Fitting an antibody to the sheet of HPr

A beta sheet studded with charges is an awkward thing to grip. At this site on the phosphocarrier protein HPr from Thermoproteota, arginines, lysines and acidic residues surround a small patch of alanine, valine and threonine. A binder has to cover that patch while giving the nearby polar groups partners to replace the water they lose.

The target sequence, possibly one domain of the protein: MARKRTAVKLMNELGLSGRAASLFVETARKFKSHIIVQKDGEKADAKNLHKVLSLHAECGHTIVITAEGPDAEEAVSELVSLVKNRFGEMKKFRM

The starting antibody Fv: VH: EVQLVQSGAEVKKPGESLKISCKGSGYDLDDDFDGWVRQMPGKGLEWMGIIFSDIDEARYSPSFQGQVTISADKSITTAYLQWSSLKASDTAMYYCARLDLDFVLSAFDLWGQGTLVTVSS VL: DIVMTQTPLSSPVTLGQPASISCRSSQSLLSNDGQSILSWLQQRPGQPPRLLIYEASNRYSGVPDRFSGSGAGTDFTLKISRVEAEDVGVYYCMQNYKYPYTFGGGTKVEIK

Folding the sequences together gives this model.
């Protein structure tokens, strides 16, 4: 059974909340692997939106994504890519 | 066998630089999460900081922010603790510890043997 | 920062008798999963720290069953049911629930 674990920093305004959390969970649900996202001592099933929201993971926080299963490497890779692309959020210039 | 092996004891003078190391062996994780702990002579344990090697980012305890540099070289599974200018008050034993982030276990389950740093004139 | 307070500072015990060490945190360590993110470490004389108990009550692999942890939230206890000579050392509680991670002040266990 393959296992993959990677840390990544949240750099988007929403962190793991709102649309970003929904997109993260939707992406995780595409994979067969069991996937956990952690912030410090809090863990969440990455396929459970309520649990992911309960992490209260914000912009600037580091999260750790762990997957175990037949597609673990692909799952972590795609989720990390999503975080690194800031969930498609655009930078905003303020006046 | 999984272990953390630290570099050897150091005897230094105030003002000198120093970089000590902690090498993981016998264990092959994609991302190592190493922390550093100071123990001054006759005193308790003090958390200094942790390194997330995948993103090359250290988080420091407030009292150590700006006092030391924590870094890693993922290619050789090694973490580092570095001073640019040692003080006599840096005399202590320094331990590295690895955080095993598992579905069940979230604890520092692996500790290095310690590196004694002595800073004196 | 979460302050970890240990009592007693020193615990001299007769060989074969029980020992009990208390740790109190300034904030709850209880995670959303119902686990308290509290570890107990042992440091024998001249040795590095060693994990004994994780998540308040789970014995780490290879730790003798005379060691047990209990408690939740803010109040935690480490018990040694029958102290042996090899149990001499300093015991620390530690939280890694919320950064910065913090240690208790330590409890020295000695044979009297």
């Amino acid at each position: 059974m393959a296992r993959k674990r990677t840390a990544v920093k949240l750099m988007n305004e929403l962190g793991l909340s709102g649309r970003a959390a929904s997109l993260f969970v939707e992406t995780a649900r595409k994979f067969k692997s069991h996937i956990i996202v952690q912030k410090d001592g809090e863990k969440a099933d990455a396929k459970n939106l309520h649990k992911v929201l309960s992490l209260h993971a914000e912009c600037g926080h580091t999260i750790v994504i762990t997957a175990e299963g037949p597609d673990a490497e692909e799952a972590v890779s795609e989720l990390v890519s999503l975080v690194k692309n800031r969930f498609g959020e655009m930078k905003k210039f303020r006046m | 066998e999984v272990q953390l092996v630290q570099s050897g004891a150091e005897v230094k003078k105030p003002g000198e630089s120093l970089k000590i190391s902690c090498k993981g062996s016998g264990y092959d994780l994609d991302d190592d999460f190493d922390g550093w702990v100071r123990q001054m002579p006759g005193k308790g344990l003090e958390w200094m900081g942790i390194i997330f090697s995948d993103i090359d980012e250290a988080r420091y305890s407030p009292s150590f922010q700006g006092q030391v540099t924590i870094s890693a070289d993922k290619s050789i599974t090694t973490a580092y603790l570095q001073w640019s200018s040692l003080k006599a008050s840096d005399t202590a034993m320094y331990y590295c510890a690895r955080l095993d982030l598992d579905f069940v276990l979230s604890a520092f389950d692996l500790w290095g043997q310690g590196t004694l740093v002595t800073v004196s004139s | 920062d979460i302050v970890m307070t240990q009592t007693p500072l020193s615990s001299p015990v007769t060989l074969g008798q029980p020992a009990s060490i208390s740790c109190r945190s300034s904030q709850s360590l209880l995670s959303n999963d119902g686990q308290s993110i509290l570890s107990w470490l042992q440091q024998r004389p001249g040795q590095p720290p060693r994990l004994l108990i994780y998540e308040a009550s789970n014995r780490y692999s290879g730790v003798p069953d005379r060691f047990s942890g209990s408690g939740a939230g803010t109040d935690f206890t480490l018990k040694i049911s029958r102290v042996e000579a090899e149990d001499v050392g300093v015991y620390y509680c530690m939280q890694n629930y919320k950064y910065p991670y913090t240690f208790g002040g330590g409890t020295k266990v000695e044979i009297k």

Residues are numbered sequentially along each chain, without any antibody numbering scheme. Every structure and binding effect described here is computed, and none is measured.

At the outset, the heavy chain covers the target strand from K4 to K9 and neighboring T62 and V64, while the light chain meets the target turn from D40 to K43. Each step makes one mutation in the working design, the best version so far.

1. Heavy-chain D54->N is expected to give a stronger binder. In CDR-H2, the aspartate rests against target T6, whereas the asparagine lies against target A7 and hydrogen bonds to its backbone. An amide can donate a hydrogen bond where a carboxylate cannot, which probably suits this strand. The gain comes despite a lost salt bridge between heavy-chain D30 and target K4, and N54 joins the working design.

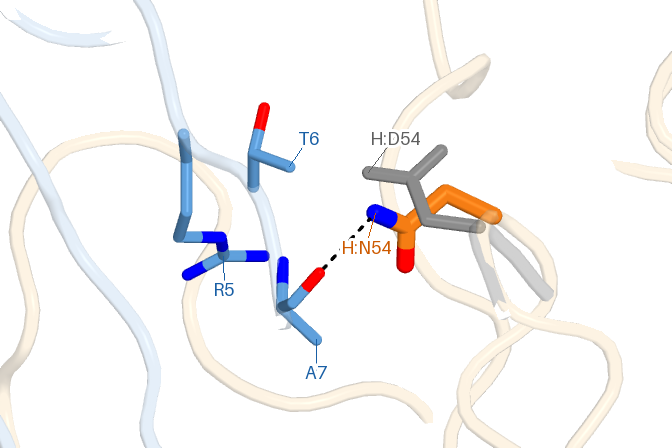
Heavy-chain D54->N beside target R5, T6 and A7, with the old side chain gray, the new one orange and target residues blue. Each close-up shows one of several predicted models, with close polar atoms joined by dashes; some don't hold up in repeat predictions, and the text doesn't count them.

2. With light-chain S31->K, predicted binding is much weaker. This CDR-L1 serine only grazes target G41 and E42, yet with lysine the antibody cannot be placed reliably on the target. A long, positive side chain may fit poorly so near target K43, though there are no dependable new contacts to confirm that. Serine stays.

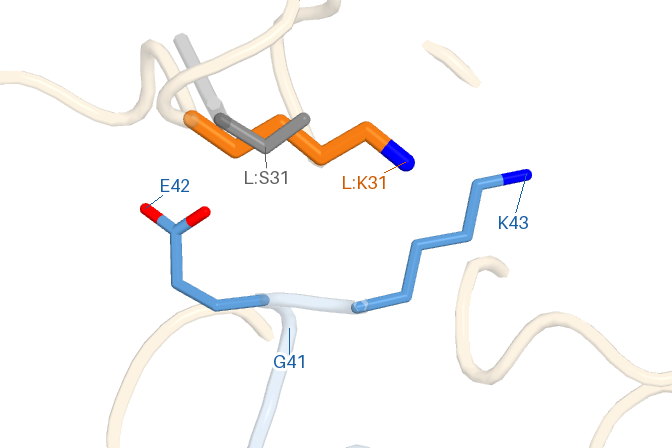
Light-chain S31->K with target G41, E42 and K43.

3. Light-chain Y101->L is far inferior by the score. The CDR-L3 tyrosine hydrogen bonds to target D40, and the leucine variant yields no trustworthy complex. Leucine is shorter and has no hydroxyl, so it plausibly deprives that carboxylate of an important partner. The working design keeps tyrosine.

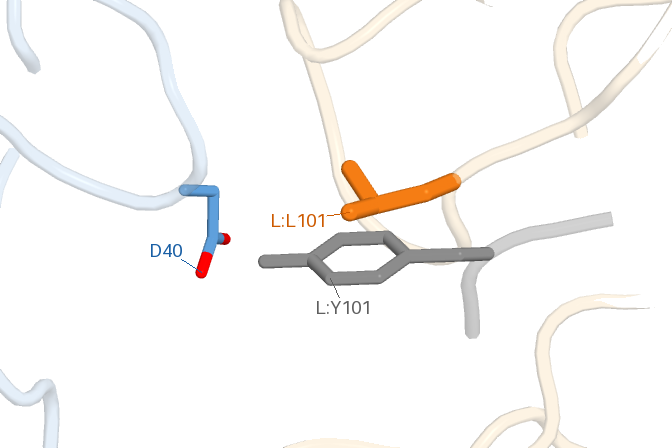
Light-chain Y101->L with target D40.

4. Heavy-chain F52->Q is expected to make a much weaker binder. The CDR-H2 ring lies across target A7 and T62, and with glutamine the binding arrangement becomes uncertain. A flexible polar side chain is probably a poor cover for the methyl groups of those residues. The mutation is dropped.

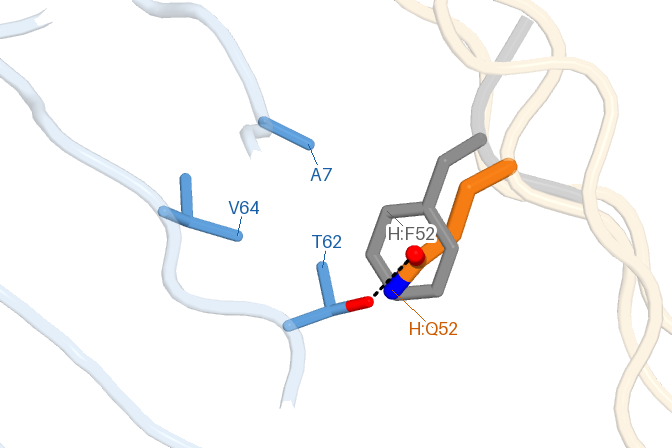
Heavy-chain F52->Q with target A7, T62 and V64.

5. Heavy-chain L101->K leaves predicted binding about the same. This CDR-H3 leucine contacts target R5, Q38 and V64 in the starting model, but in the working design it merely brushes target R3. Lysine settles against target R5, where like charges may offset any benefit from the contact. Leucine is retained.

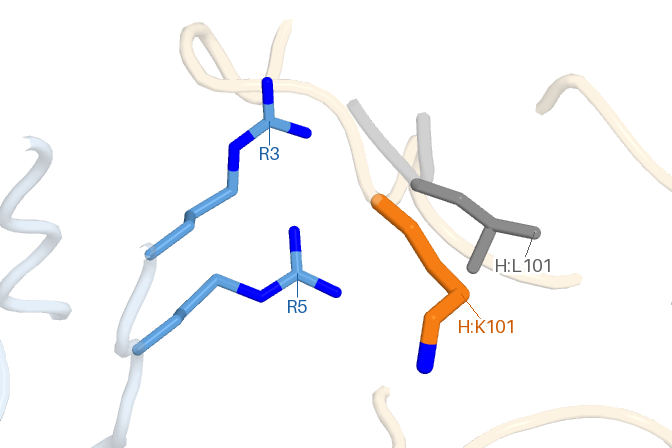
Heavy-chain L101->K with target R3 and R5.

6. Heavy-chain F103->D is roughly level by the score. The CDR-H3 phenylalanine leans on target E68, while aspartate only skims target R3, forming no steady salt bridge. Neither contact seems to contribute much in this arrangement of the loop, and the mutation is not adopted.

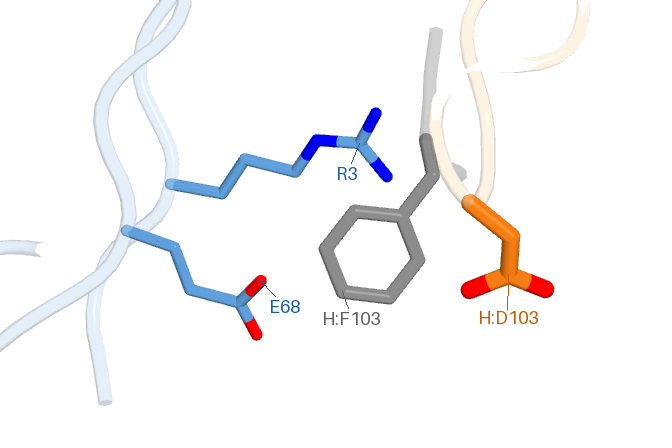
Heavy-chain F103->D with target R3 and E68.

7. Predicted binding hardly moves with heavy-chain D32->E. In CDR-H1, aspartate forms a salt bridge with target R5, but the longer glutamate finds no lasting partner. A hydrogen bond from heavy-chain E57 to target T62 also disappears. These losses cost little, perhaps because water readily replaces such polar contacts. Aspartate remains.

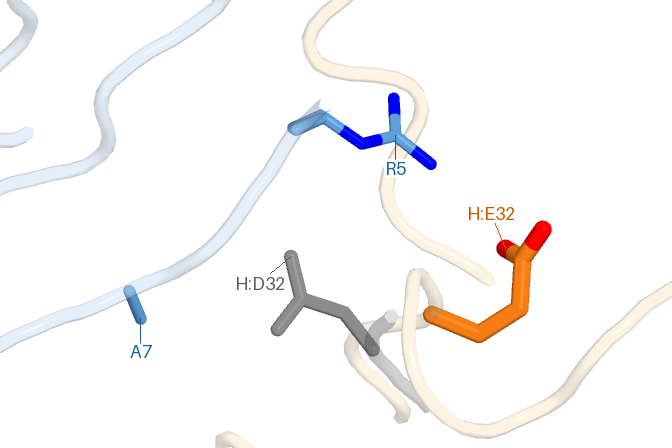
Heavy-chain D32->E with target R5 and A7.

8. Heavy-chain S106->M is expected to bind about as well as the working design. The CDR-H3 serine lightly touches target Q38 and K43, and methionine makes similarly faint contact with target Q38, D40 and G41. Meanwhile, light-chain N32 trades a hydrogen bond to target E42 for a backbone hydrogen bond with target K51. The extra bulk apparently finds no pocket, and it is not kept.

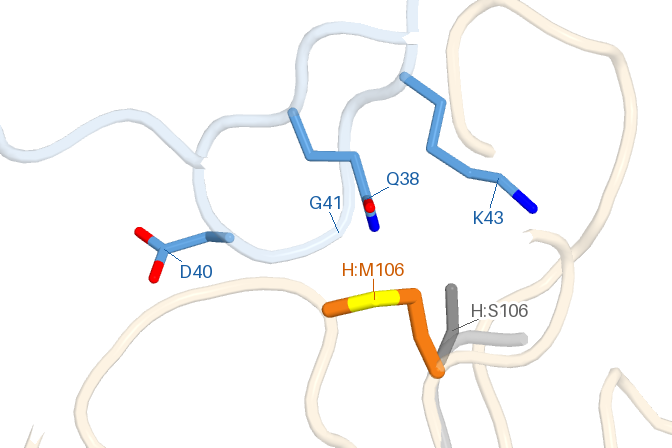
Heavy-chain S106->M with target Q38, D40, G41 and K43.

9. Light-chain Y97->K makes no clear difference to predicted binding. The CDR-L3 tyrosine covers target G41 and E42 and hydrogen bonds to the latter. Lysine substitutes a salt bridge with target E42 and preserves the backbone-to-backbone hydrogen bond with target G41. Elsewhere, heavy-chain D30 regains its bridge to target K4, and heavy-chain F103 meets target R3. The exchange looks even, and tyrosine stays.

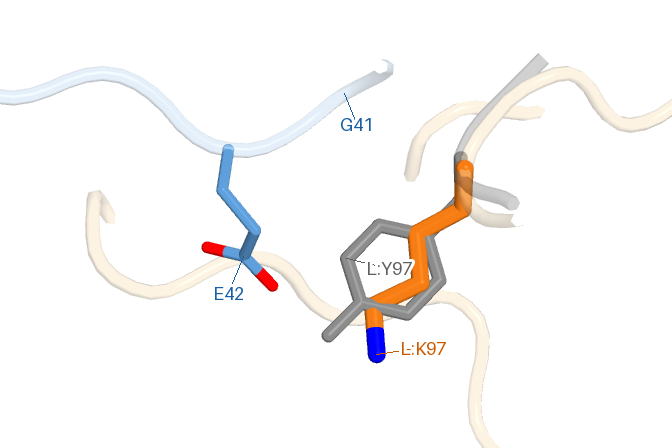
Light-chain Y97->K with target G41 and E42.

10. Heavy-chain L99->Q is neither superior nor inferior by the score. Both side chains at this CDR-H3 position scarcely reach target R5, which may be why polarity matters little. Heavy-chain L105 picks up contact with target Q38 without evident benefit, so the working design is unchanged.

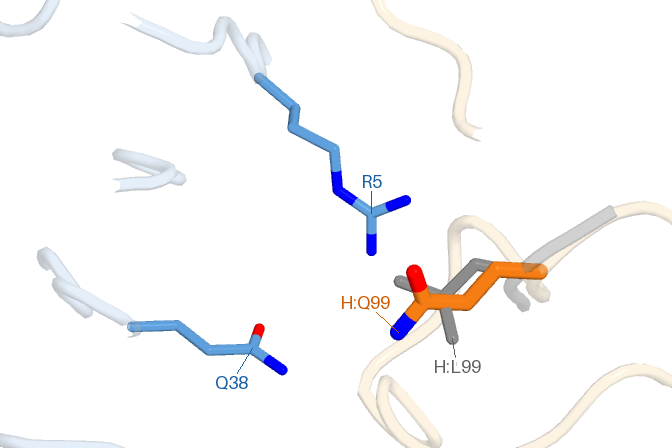
Heavy-chain L99->Q with target R5 and Q38.

11. Predicted binding is far weaker with heavy-chain F52->R. Arginine removes the ring covering target A7 and T62 and, like glutamine, leaves no credible bound structure. Size alone is evidently not enough, and burying a charge against this uncharged patch is likely to be costly. Arginine is rejected.

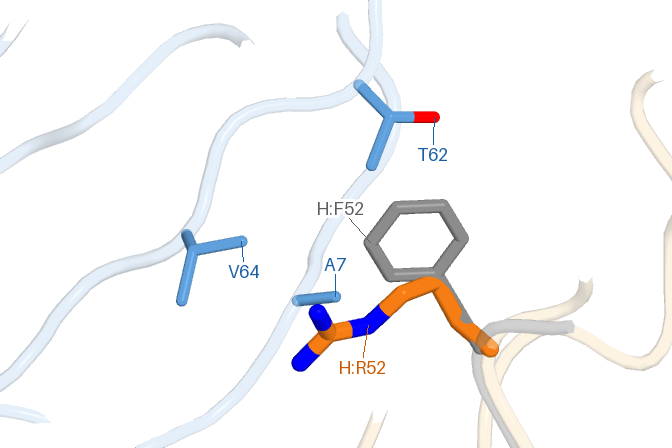
Heavy-chain F52->R with target A7, T62 and V64.

12. Heavy-chain F52->Y is superior by the score. Tyrosine maintains the contacts with target A7 and T62, which, set against glutamine and arginine, suggests a need for an aromatic ring. Heavy-chain D30 recovers its salt bridge with target K4, and heavy-chain F103 gains contact with target R3 and K4. The hydroxyl shows no hydrogen bond to the target, so its benefit may be indirect, although similar shifts bring no net gain in step 9. Y52 is carried forward.

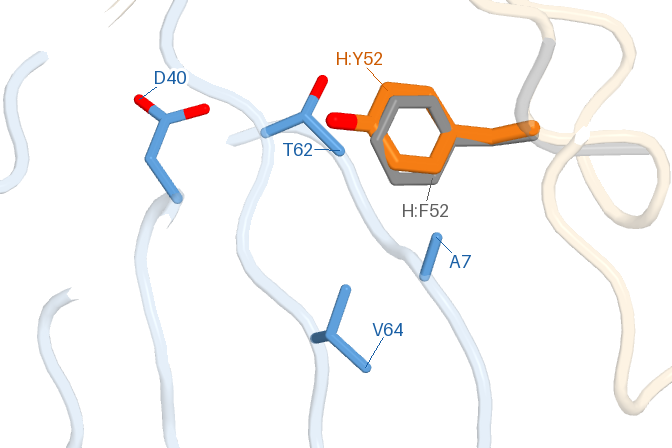
Heavy-chain F52->Y with target A7, D40, T62 and V64.

13. With heavy-chain L101->T, predicted binding is stronger. Neither residue holds a persistent contact with the target at this stage, so contacts do not explain the gain. Given the neutral result for lysine earlier, one possibility is that the small, beta-branched threonine favors a useful CDR-H3 shape. T101 enters the working design.

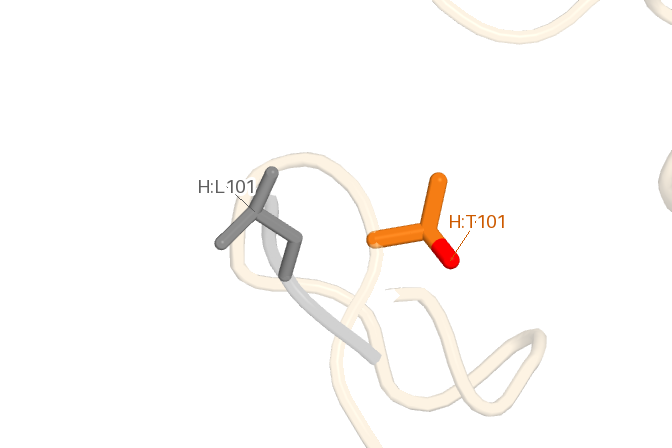
Heavy-chain L101->T, with no target residue near enough to draw.

14. Heavy-chain L105->I is expected to produce a weaker binder. This CDR-H3 leucine nestles among target R5, Q38 and V64. Isoleucine keeps the contact with target R5 and a backbone hydrogen bond with target Q38, but loses the close fit against target Q38 and V64. Branching nearer the backbone probably spoils that fit, and new contacts between heavy-chain D31 and target T6 do not compensate. Leucine stays.

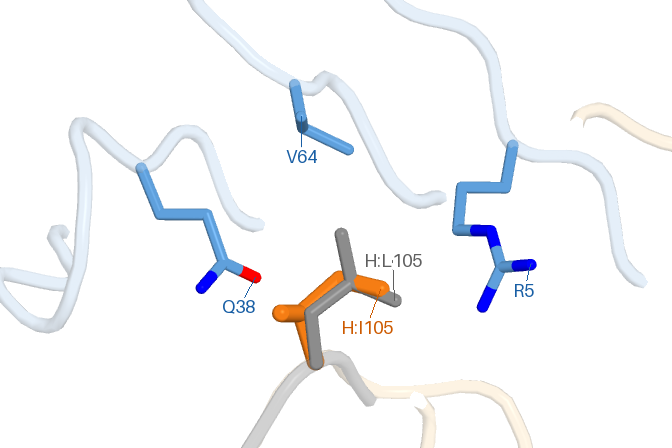
Heavy-chain L105->I with target R5, Q38 and V64.

15. Light-chain N96->L is inferior by the score. The CDR-L3 asparagine shares a backbone-to-backbone hydrogen bond with target G41, whereas leucine only grazes target D40 and G41. Since the lost bond belongs to the main chain, asparagine may help position the loop. Light-chain N32 and D33 gain polar contacts with target K43, but heavy-chain L105 loses its packing against target Q38. The mutation is discarded.

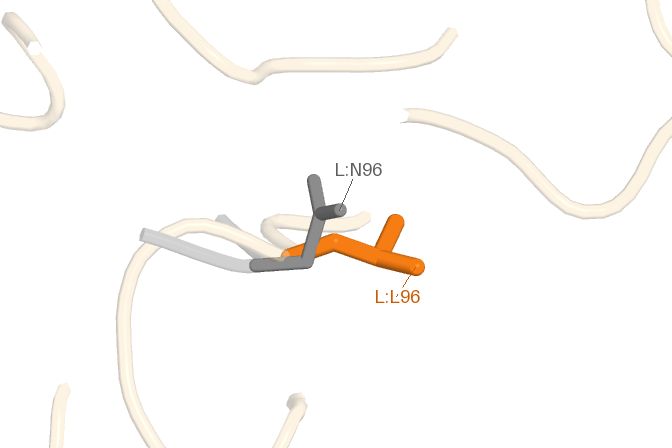
Light-chain N96->L, with no target residue near enough to draw.

The best design combines heavy-chain F52->Y + D54->N + L101->T with the original light chain. It is expected to be a much stronger binder than the starting antibody, though its interface is predicted with only moderate confidence.

Its sequence: VH: EVQLVQSGAEVKKPGESLKISCKGSGYDLDDDFDGWVRQMPGKGLEWMGIIYSNIDEARYSPSFQGQVTISADKSITTAYLQWSSLKASDTAMYYCARLDTDFVLSAFDLWGQGTLVTVSS VL: DIVMTQTPLSSPVTLGQPASISCRSSQSLLSNDGQSILSWLQQRPGQPPRLLIYEASNRYSGVPDRFSGSGAGTDFTLKISRVEAEDVGVYYCMQNYKYPYTFGGGTKVEIK

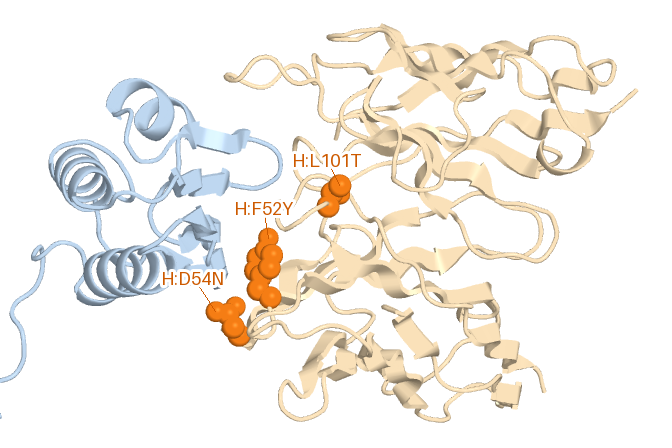
The whole final complex, with the target pale blue, the antibody pale orange and side chains that differ from the start as orange spheres.

For this target, the predictions favor well-shaped nonpolar contacts on the sheet. That means an aromatic ring at heavy-chain 52, preferably tyrosine, over target A7 and T62, and leucine at heavy-chain 105 against target R5, Q38 and V64. Beside them, an amide at heavy-chain 54 engages target T6 and the backbone of target A7. Heavy-chain F33 also covers the patch, while heavy-chain D30, D31, D100 and E57 pair with the basic target residues K4, R5 and K9, though these antibody positions are untested.

At the target turn, the predictions favor tyrosine at light-chain 101 for target D40, asparagine at light-chain 96 for backbone pairing with target G41, and a small serine at light-chain 31. Light-chain 97 accepts tyrosine or lysine opposite target E42, and threonine is preferred at heavy-chain 101 without any steady contact. The predictions argue against flexible polar replacements for the heavy-chain 52 ring, isoleucine at heavy-chain 105, lysine at light-chain 31, and leucine at light-chain 96 or 101, where the antibody hydrogen bonds to the turn.